Redesigning a minibinder against a Caudoviricetes structural protein

The target is a structural protein from an unclassified member of the Caudoviricetes.

Target sequence: MSSLPEVKDALYSHLLTLWADKTPVVLDNEANNSEPAEWIRAVIIPLDGAQTTLGRRGNRKYTRAGTIIVSVFTKRGEGSAQADKWAEEIRGMFEGNRVGPAWFLECEVRSIGEDGSYYQVNVDCTFNYEEMK

Starting minibinder, 87 residues: LRSRRELEDFRARINRVLERKKEEQSKEEALNFLDLMIEYWENKIRDDGEDYRENPSISPRAYREWLELAEEILRELQRMRRELAAQ

Computed backbone of the complex, before any changes:
């Protein structure tokens, strides 16, 4: 069984491994960096109201949910193709997969649009994991 | 809250993911996804049934309706898995 910090470590490690330094990556609680041409940001948000189940073999299991939101930033004014391509790659990393203690169903790719120096696309990946109490 | 509408929405999401796995990845990745979903629903039916018996939070009629839908989804996943594996 797993805790939220363990789940977060697994999900971030999975992303970093598969992204393979294609761009700078900013994870939650990191300080600002210089403005690179392209970069991604990831944040994990626990979801309230997670469903619980009664345990088995003398233990109780609880199913918790959360979302990892990966934001892709590409240079403004160059169209959406690179950001869309990277967003689809990131969706494929999570959607319908087990990653460590967590599992994912459908992920959503959402275009945010141009803001400041960047064009932005988000990938919202909701996951579940089991926790014992 | 578990309702027929929520379960059917979940079914639609399963189908969308399955089709993307087949189109964009591989048959093996699609089979792995089906195995994950079968495991999920087997565990859900067992664990929610145990929870219902110990501390019912819904009527017996609502539970039976949910169970019927959940078992239908599980049977459909198992059928999809068999059919895909045979290709």

Nobody has measured binding for anything shown here: the structures are computed, and so is every effect described.

1. The template is the starting design, and the first variant is Arg16→Lys/Arg20→Phe/Asp47→Ala. Per the run, this set appears to compromise binding, with a large predicted loss. In the template, Arg16 and Arg20 on binder helix 1 form salt bridges with target Glu106 and Glu95, and Asp47 on helix 2 bridges target Lys61. Lys16 still touches Glu106 but no longer bridges it. Phe20 lies against target Arg91, Gly92 and Glu95 without any charge to offer, and Ala47 makes no steady contact, though neighbouring Asp48 picks up Lys61. Binder Phe10, Glu24 and Leu36 also lose contacts. I'd infer that an acidic patch misses its positive partners, but the three mutations can't be separated. The template stays.

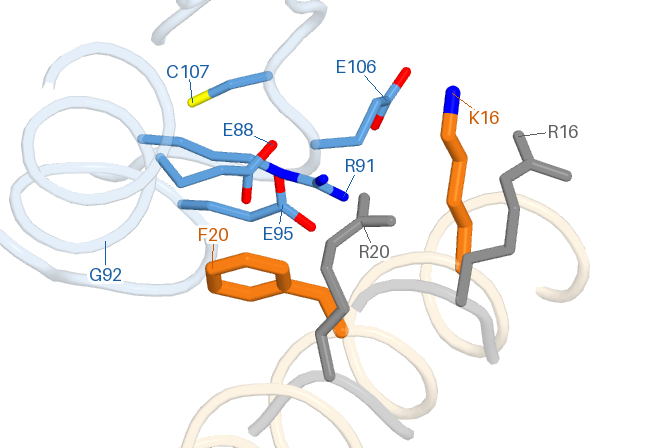
Arg20→Phe and Arg16→Lys near target Arg91, Glu95 and Glu106, with the old side chains gray, the new ones orange and the target blue. In every panel, a dashed line is a polar contact in that particular model; a bond that most other predictions lack is treated as absent in the text.

2. Next, still on the starting design, comes Leu36→Pro/Glu50→Leu/Glu54→His. This variant should bind the target far less tightly than the running best, by prediction. Leu36 sits on helix 2, where it rests against target Asn97, Arg98 and Trp103; Glu50 and Glu54, further along that helix, have no steady contact. The model can't place the new complex reliably, so there are no new contacts to read. Proline is a poor fit inside a helix, which is a likely reason, though the other two mutations may contribute. The template is unchanged.

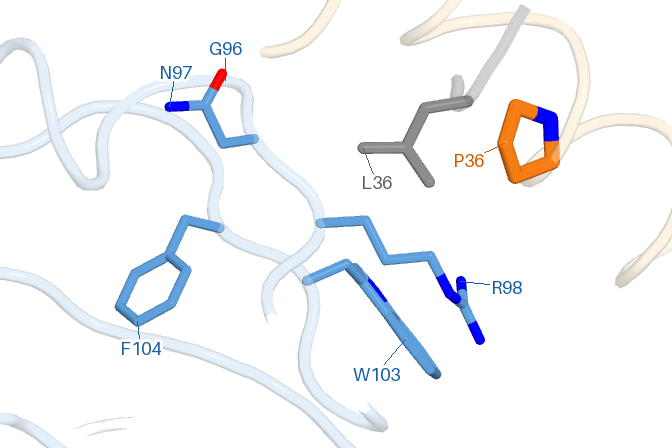
Leu36→Pro beside target Asn97, Arg98 and Trp103.

3. On the same template we have Lys21→Leu/Leu36→Glu/Glu50→Asp. Binding to the target under this set is predicted to be badly impaired. Lys21, on helix 1, uses its side chain to hydrogen-bond with the backbone of target Glu95 and with target Asn97, while lying against Gly96. Leu21 can't make those hydrogen bonds. Leu36 is the greasy contact to Trp103 we just met, and Glu36 puts a charge there. Either change could plausibly hurt; Glu50 has no steady contact to lose. Again the predicted placement is too uncertain to interpret, and the template stays.

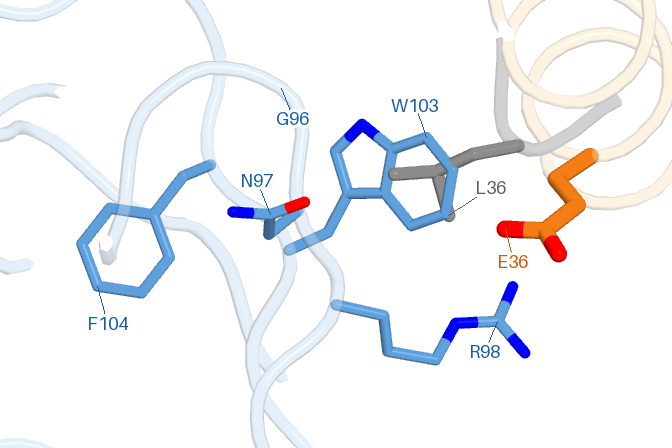
Leu36→Glu beside target Asn97, Arg98 and Trp103.

4. The starting design now takes Lys21→Ser/Leu36→His/Lys44→Tyr/Glu54→Ala. My guess, following the prediction, is that this set weakens binding severely. Ser21 is polar but much shorter than lysine, and His36 swaps an oily side chain for a more polar one opposite target Trp103. Lys44 and Glu54 on helix 2 start without steady contacts. No trustworthy pose comes back, so I can only infer that the losses at 21 and 36 matter, not divide the blame. We keep the template.

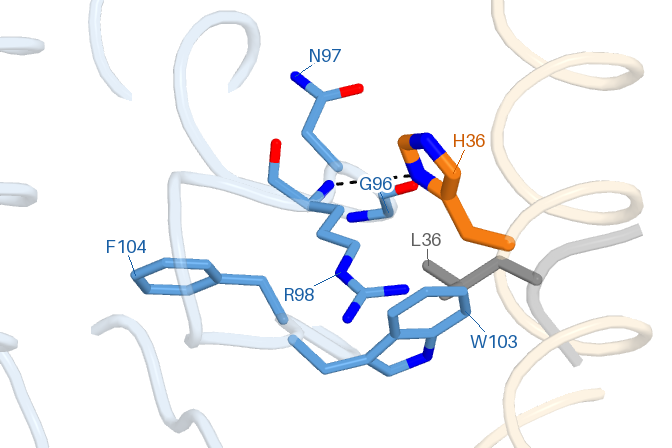
Leu36→His beside target Asn97, Arg98 and Trp103.

5. Consider Lys21→Asn/Asp47→Tyr, again on the starting design, which tends to worsen binding, and by a large predicted margin. Here Leu36 is left alone. Asn21 keeps a polar group but loses lysine's length and positive charge, so it may not reach target Glu95 and Asn97. Tyr47 gives up the negative charge that pairs with target Lys61. The model isn't sure of the new pose, so which mutation does the damage remains open. The template holds.

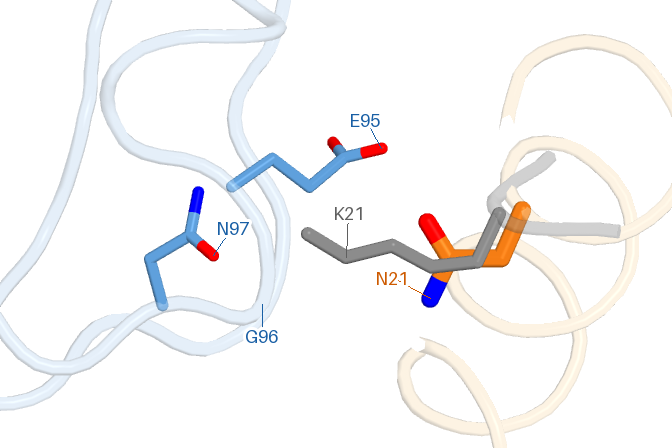
Lys21→Asn beside target Glu95, Gly96 and Asn97.

6. Now Arg13→Lys/Trp41→Phe/Lys44→Gly/Asp51→Glu, on the starting design. Flag on this set: possible affinity gain, a plain one by prediction. Arg13, on helix 1, bridges target Glu106; Lys13 lies against Leu105 and Glu106, with no salt bridge seen. Trp41 and Lys44 on helix 2 have no steady contact before or after, and Glu51 gains only a marginal touch on target Thr53 and Leu54. These contacts don't really explain the improvement, and nothing separates the four mutations. All four are carried forward, and this variant becomes the template.

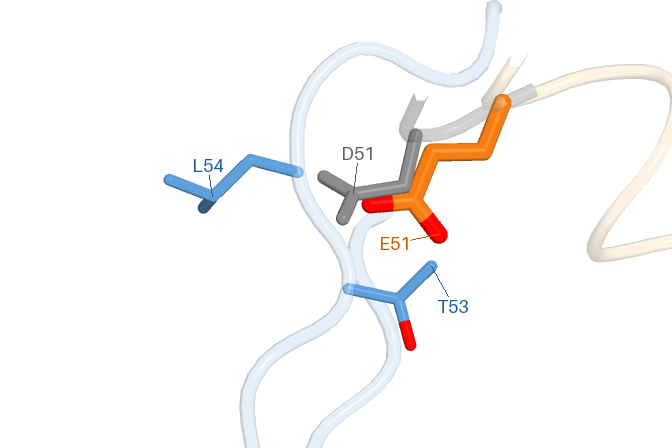
Asp51→Glu near target Thr53 and Leu54.

7. On that new template, try Arg20→Ile/Gln25→Arg/Glu29→Asp/Leu36→Phe. Per the run, the set appears to compromise binding heavily. Arg20 now bridges both target Glu95 and Glu106; Ile20 merely rests on Glu95. Gln25, also on helix 1, loses its side-chain hydrogen bond to the backbone of Gly92, and Arg25 makes only slight contacts there and at Glu88. Phe36 still meets Arg98 and Trp103 but not Asn97, and Asp29 loses a faint touch on Asn97. The whole pose shifts, leaving binder Glu24 near like-charged Glu88. Losing the positive charge at position 20 is one plausible cause among several. The template stays.

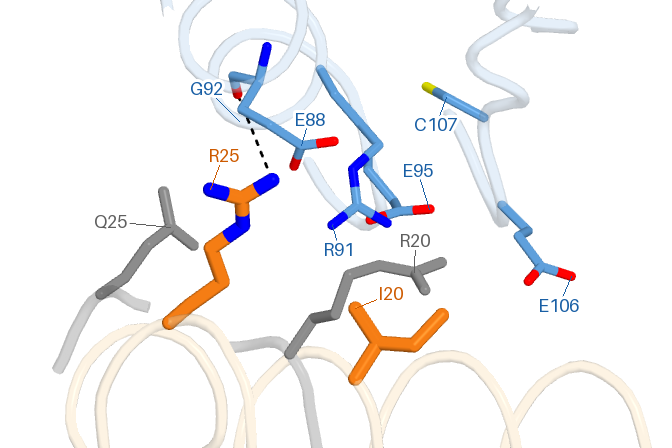
Arg20→Ile and Gln25→Arg near target Glu88, Arg91, Gly92 and Glu95.

8. Same template, now with Lys13→Leu/Tyr40→Arg. This variant should bind the target less tightly than the running best, a plain predicted loss. Leu13 keeps its contacts with target Leu105 and Glu106. On helix 2, Tyr40 rests against Trp103; Arg40 still does, and adds a salt bridge with Glu130, but it also sits close to like-charged Arg98. That repulsion may offset the new bridge. Val17 and Phe33 on the binder both lose Leu105 as well. The two mutations aren't separated, and the template is kept.

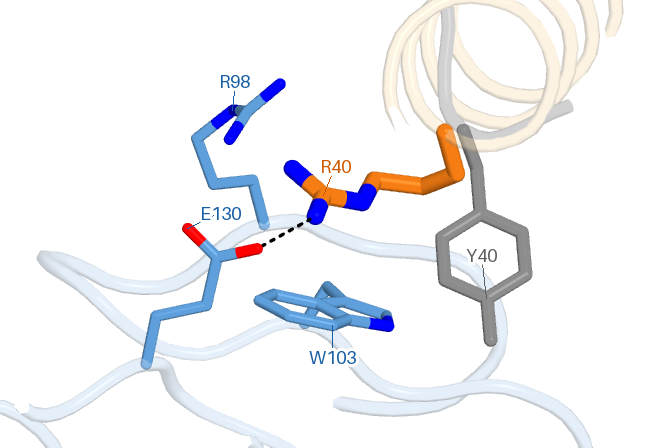
Tyr40→Arg near target Arg98, Trp103 and Glu130.

9. Three tyrosines go into the template together: Arg16→Tyr/Val17→Tyr/Leu36→Tyr. Binding to the target under this set is predicted to be severely impaired. Arg16 gives up the charge that pairs with target Glu106. Val17 is a small side chain nestled against Glu95, Leu105 and Glu106, and Leu36 faces Asn97 and Arg98. The predicted complex is too uncertain to show where the rings go. Crowding from the added bulk is a reasonable inference, but it can't be pinned to one position. No change to the template.

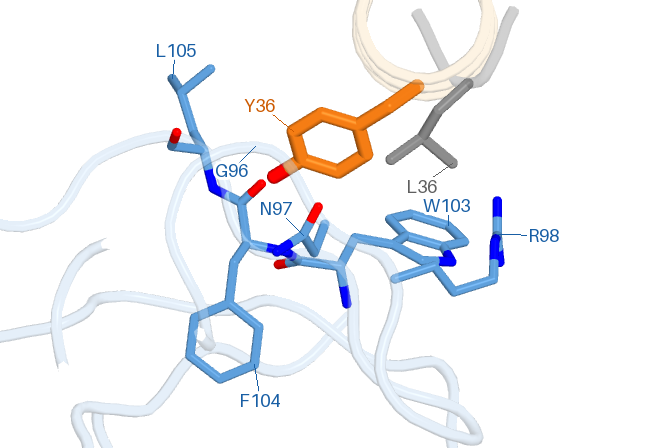
Leu36→Tyr near target Asn97, Arg98, Trp103 and Leu105.

10. The template next takes Phe10→Met/Asp48→Asn. My guess is that this pair strengthens binding, with a plain predicted gain. Phe10, near the start of helix 1, lies against target Leu105, and Met10 does the same: one hydrophobic side chain for another. Asp48 on helix 2 has no steady contact in this template, and neither does Asn48. So the contacts don't tell us where the gain comes from, or which mutation supplies it. Both go forward, giving a new template.

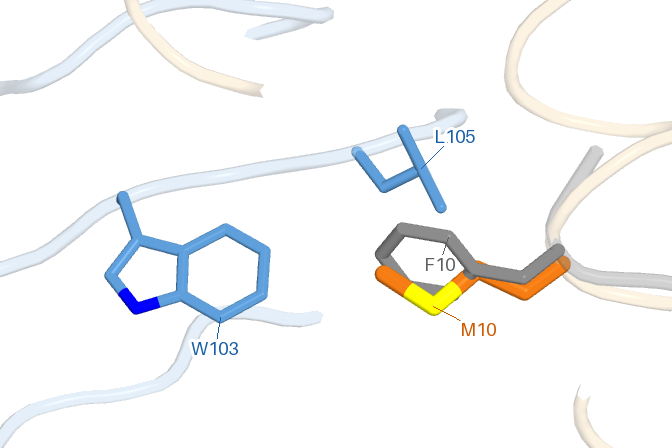
Phe10→Met near target Trp103 and Leu105.

11. Consider Phe33→Asn/Leu36→Gly/Asp47→Tyr on this template, which tends to worsen binding, with a large predicted drop. Phe33 and Leu36 are both on helix 2, the first against target Gly96 and Leu105, the second against Asn97, Arg98 and Trp103. Asn33 is polar, and Gly36 has no side chain at all, so a loss of hydrophobic contact is the likely reason. Tyr47 also gives up the charge pairing with Lys61. The model offers no dependable pose and no way to rank the three. The template stands.

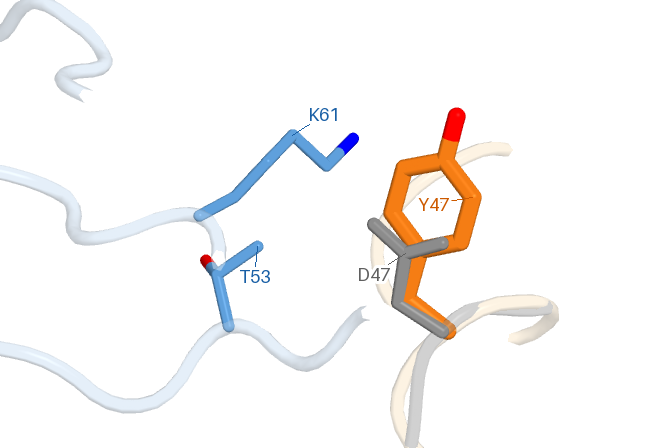
Asp47→Tyr near target Thr53 and Lys61, with the variant laid onto the earlier design's pose.

12. Same template, with Glu24→Thr/Leu69→Met. Flag on this pair: possible no-op for affinity, since the prediction comes out about level. Glu24, on helix 1, bridges target Arg91, and Thr24 makes no steady contact. Leu69 is on helix 3, away from the target before and after. The bridge to Arg91 therefore looks dispensable here, unless Met69 quietly compensates. With no predicted gain, neither mutation is carried forward.

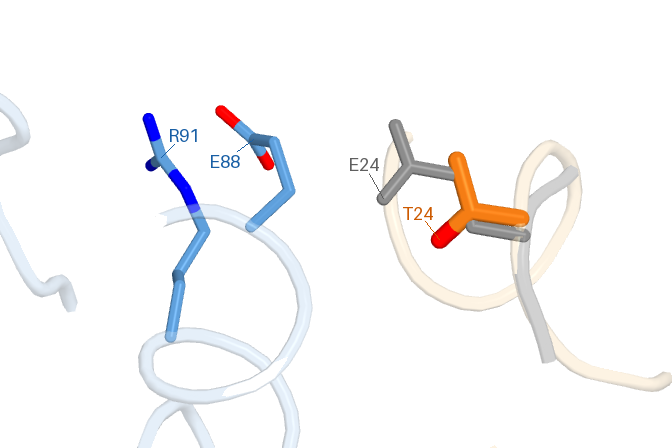
Glu24→Thr near target Glu88 and Arg91.

13. On the same template: Lys22→Leu/Glu29→Ala/Tyr40→Val. Per the run, this set appears to boost binding, a plain predicted gain. Val40 still rests on target Trp103, as Tyr40 does. Lys22 on helix 1 has no steady contact before or after, and Ala29 drops only a faint touch on Asn97. Elsewhere, binder Glu54 picks up a salt bridge with target Arg60, while Glu51 lets go of Leu54. The added pairing of opposite charges may help, but no mutation can be credited alone. All three are kept, and the template moves on.

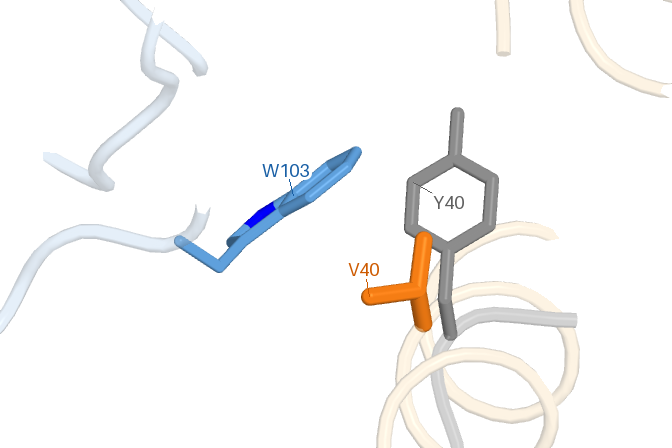
Tyr40→Val beside target Trp103.

14. Now the updated template meets Ile14→Thr/Arg16→Glu/Leu36→Tyr. This variant should bind the target far less tightly than the running best, by prediction. Ile14, on helix 1, sits on target Leu105; Thr14 only grazes it. Glu16 replaces a salt bridge with a like charge facing Glu106, and repulsion there is an easy inference. Tyr36 keeps slight contact with Gly96 and Arg98 but loses Trp103. Met10 and Met37 lose contacts too. With three changes at contact positions, the blame is shared, and the template stays.

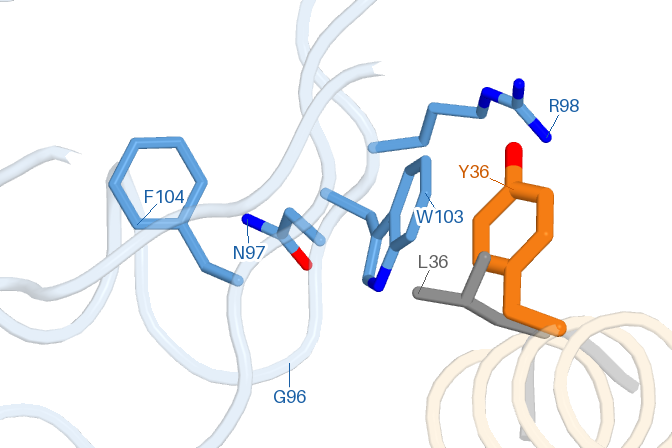
Leu36→Tyr near target Gly96, Asn97, Arg98 and Trp103.

15. The template then takes Ile14→Tyr/Lys21→Ala. Binding to the target under this pair is predicted to be impaired, a plain loss. Tyr14 has only a glancing contact with target Leu105. Ala21 makes no steady contact, because its side chain can't replace the hydrogen bonds to Glu95 and Asn97; that is my likely reason, though Tyr14 may share it. Binder Met37 also loses Trp103, and Glu54 loses Arg60. The template is unchanged.

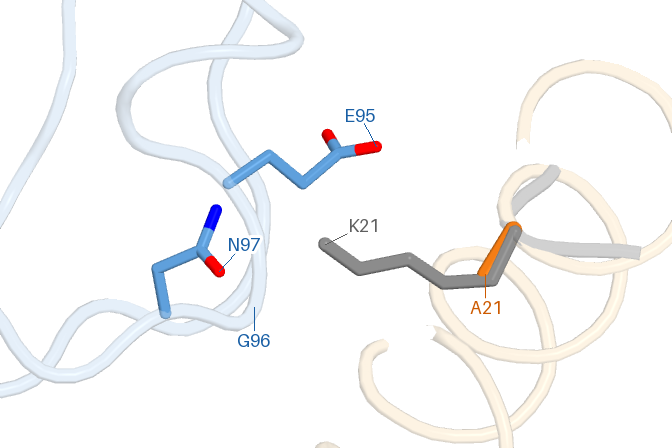
Lys21→Ala beside target Glu95, Gly96 and Asn97.

16. Same template, with Met10→Phe/Glu24→Leu/Glu51→Asp. My guess is that this set leaves binding unchanged, as the prediction is about level. Phe10 returns and touches both target Trp103 and Leu105. Leu24 gives up the bridge to Arg91 for a slight contact with Glu88, and position 51 has no steady contact either way. Position 10 seems content with either hydrophobic side chain, though compensation among the three is possible. None is carried forward.

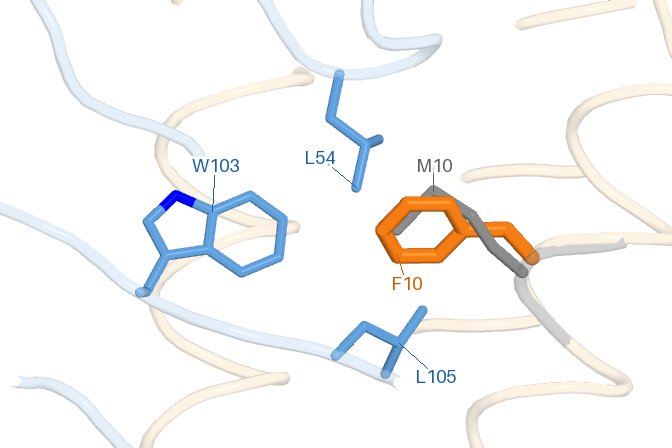
Met10→Phe near target Leu54, Trp103 and Leu105.

17. Consider Arg16→Tyr/Val17→Lys/Arg46→Gln on this template, which tends to worsen binding, with a large predicted loss. Tyr16 has no steady contact where Arg16 bridges target Glu106. Lys17 does bridge Glu106, but it loses Leu105. Gln46, on helix 2, removes a like charge near Lys61. The pose shifts: Lys13 and Arg20 find salt bridges with Glu106 and Glu88, while Met10, Lys13 and Ile14 all lose Leu105. It looks as though new charge pairs don't repay the lost hydrophobic contact, but the mutations remain tangled. The template stays.

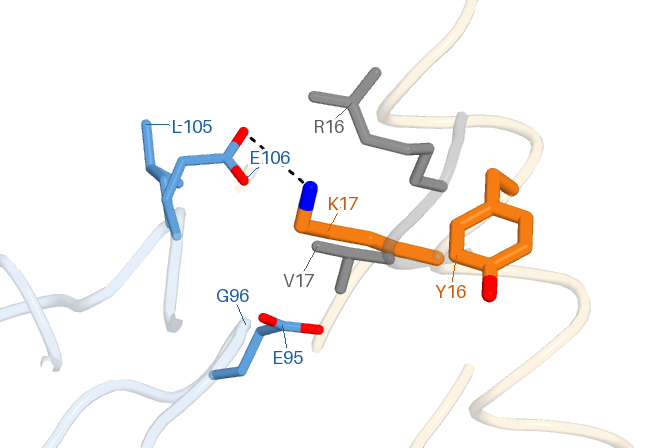
Val17→Lys and Arg16→Tyr near target Glu95, Leu105 and Glu106.

18. Last, Arg20→Glu/Val40→Ala/Glu51→Lys on the same template. Flag on this set: possible affinity loss, and a large one by prediction. Glu20 bridges target Arg91 but now sits close to like-charged Glu95, and the bridges to Glu95 and Glu106 are gone. Ala40 is too small to keep steady contact with Trp103, and Lys51 gains a side-chain hydrogen bond to the backbone of target Gln51. Met10 loses Leu105. The reversed charge at position 20 is a likely contributor, not a proven one. The template is not replaced.

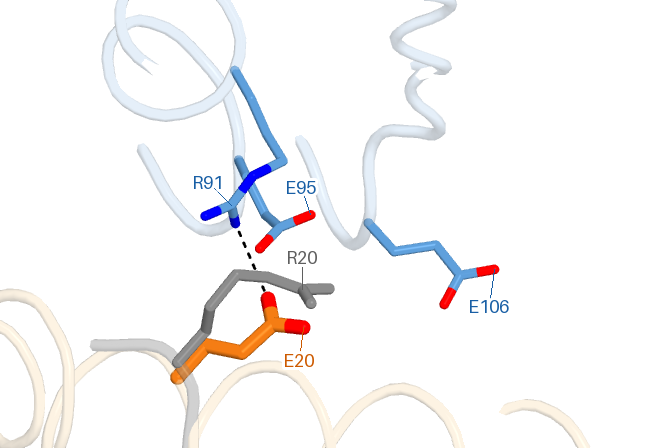
Arg20→Glu near target Arg91, Glu95 and Glu106.

The overall best is therefore the variant from paragraph 13. It carries Phe10→Met, Arg13→Lys, Lys22→Leu, Glu29→Ala, Tyr40→Val, Trp41→Phe, Lys44→Gly, Asp48→Asn and Asp51→Glu, and it is predicted to bind far better than the starting design.

Final sequence: LRSRRELEDMRAKINRVLERKLEEQSKEAALNFLDLMIEVFENGIRDNGEEYRENPSISPRAYREWLELAEEILRELQRMRRELAAQ

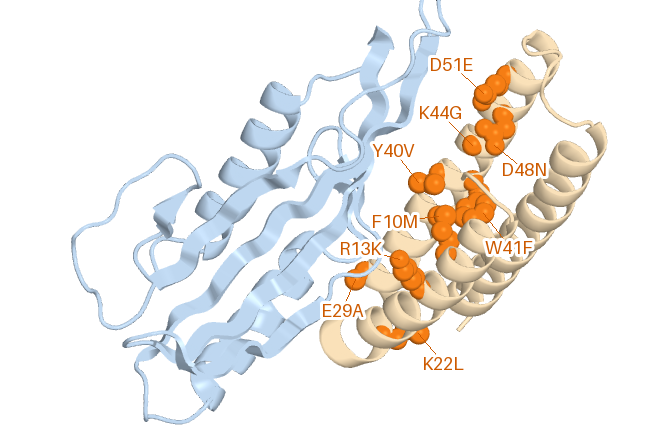
The whole final complex, with the target pale blue, the binder pale orange and the side chains that differ from the start shown as orange spheres.

So what does this target want from a binder? The predictions favor a hydrophobic strip flanked by well-placed charges. Leu36 is the clearest case: proline, glutamate, histidine, phenylalanine, tyrosine and glycine all appear in variants with large predicted losses, so keep leucine against target Trp103. Around Leu105, keep Ile14, Val17 and Phe33 hydrophobic and close to their present size; position 10 seems to take methionine or phenylalanine. At position 40, valine looks suitable, while arginine and alanine appear in weaker variants.

For the acidic patch at Glu95 and Glu106, the predictions favor arginine at 16 and 20, and lysine at 21 for its hydrogen bonds. Avoid shortening, neutralizing or reversing these side chains. Asp47, opposite Lys61, also looks worth keeping, while Glu24 seems replaceable. Gains come with changes largely at the edge of the interface or outside it, for reasons the contacts leave unclear. Because every variant combines mutations, each of these lessons is a strong hint at best, and single changes would be the way to test it.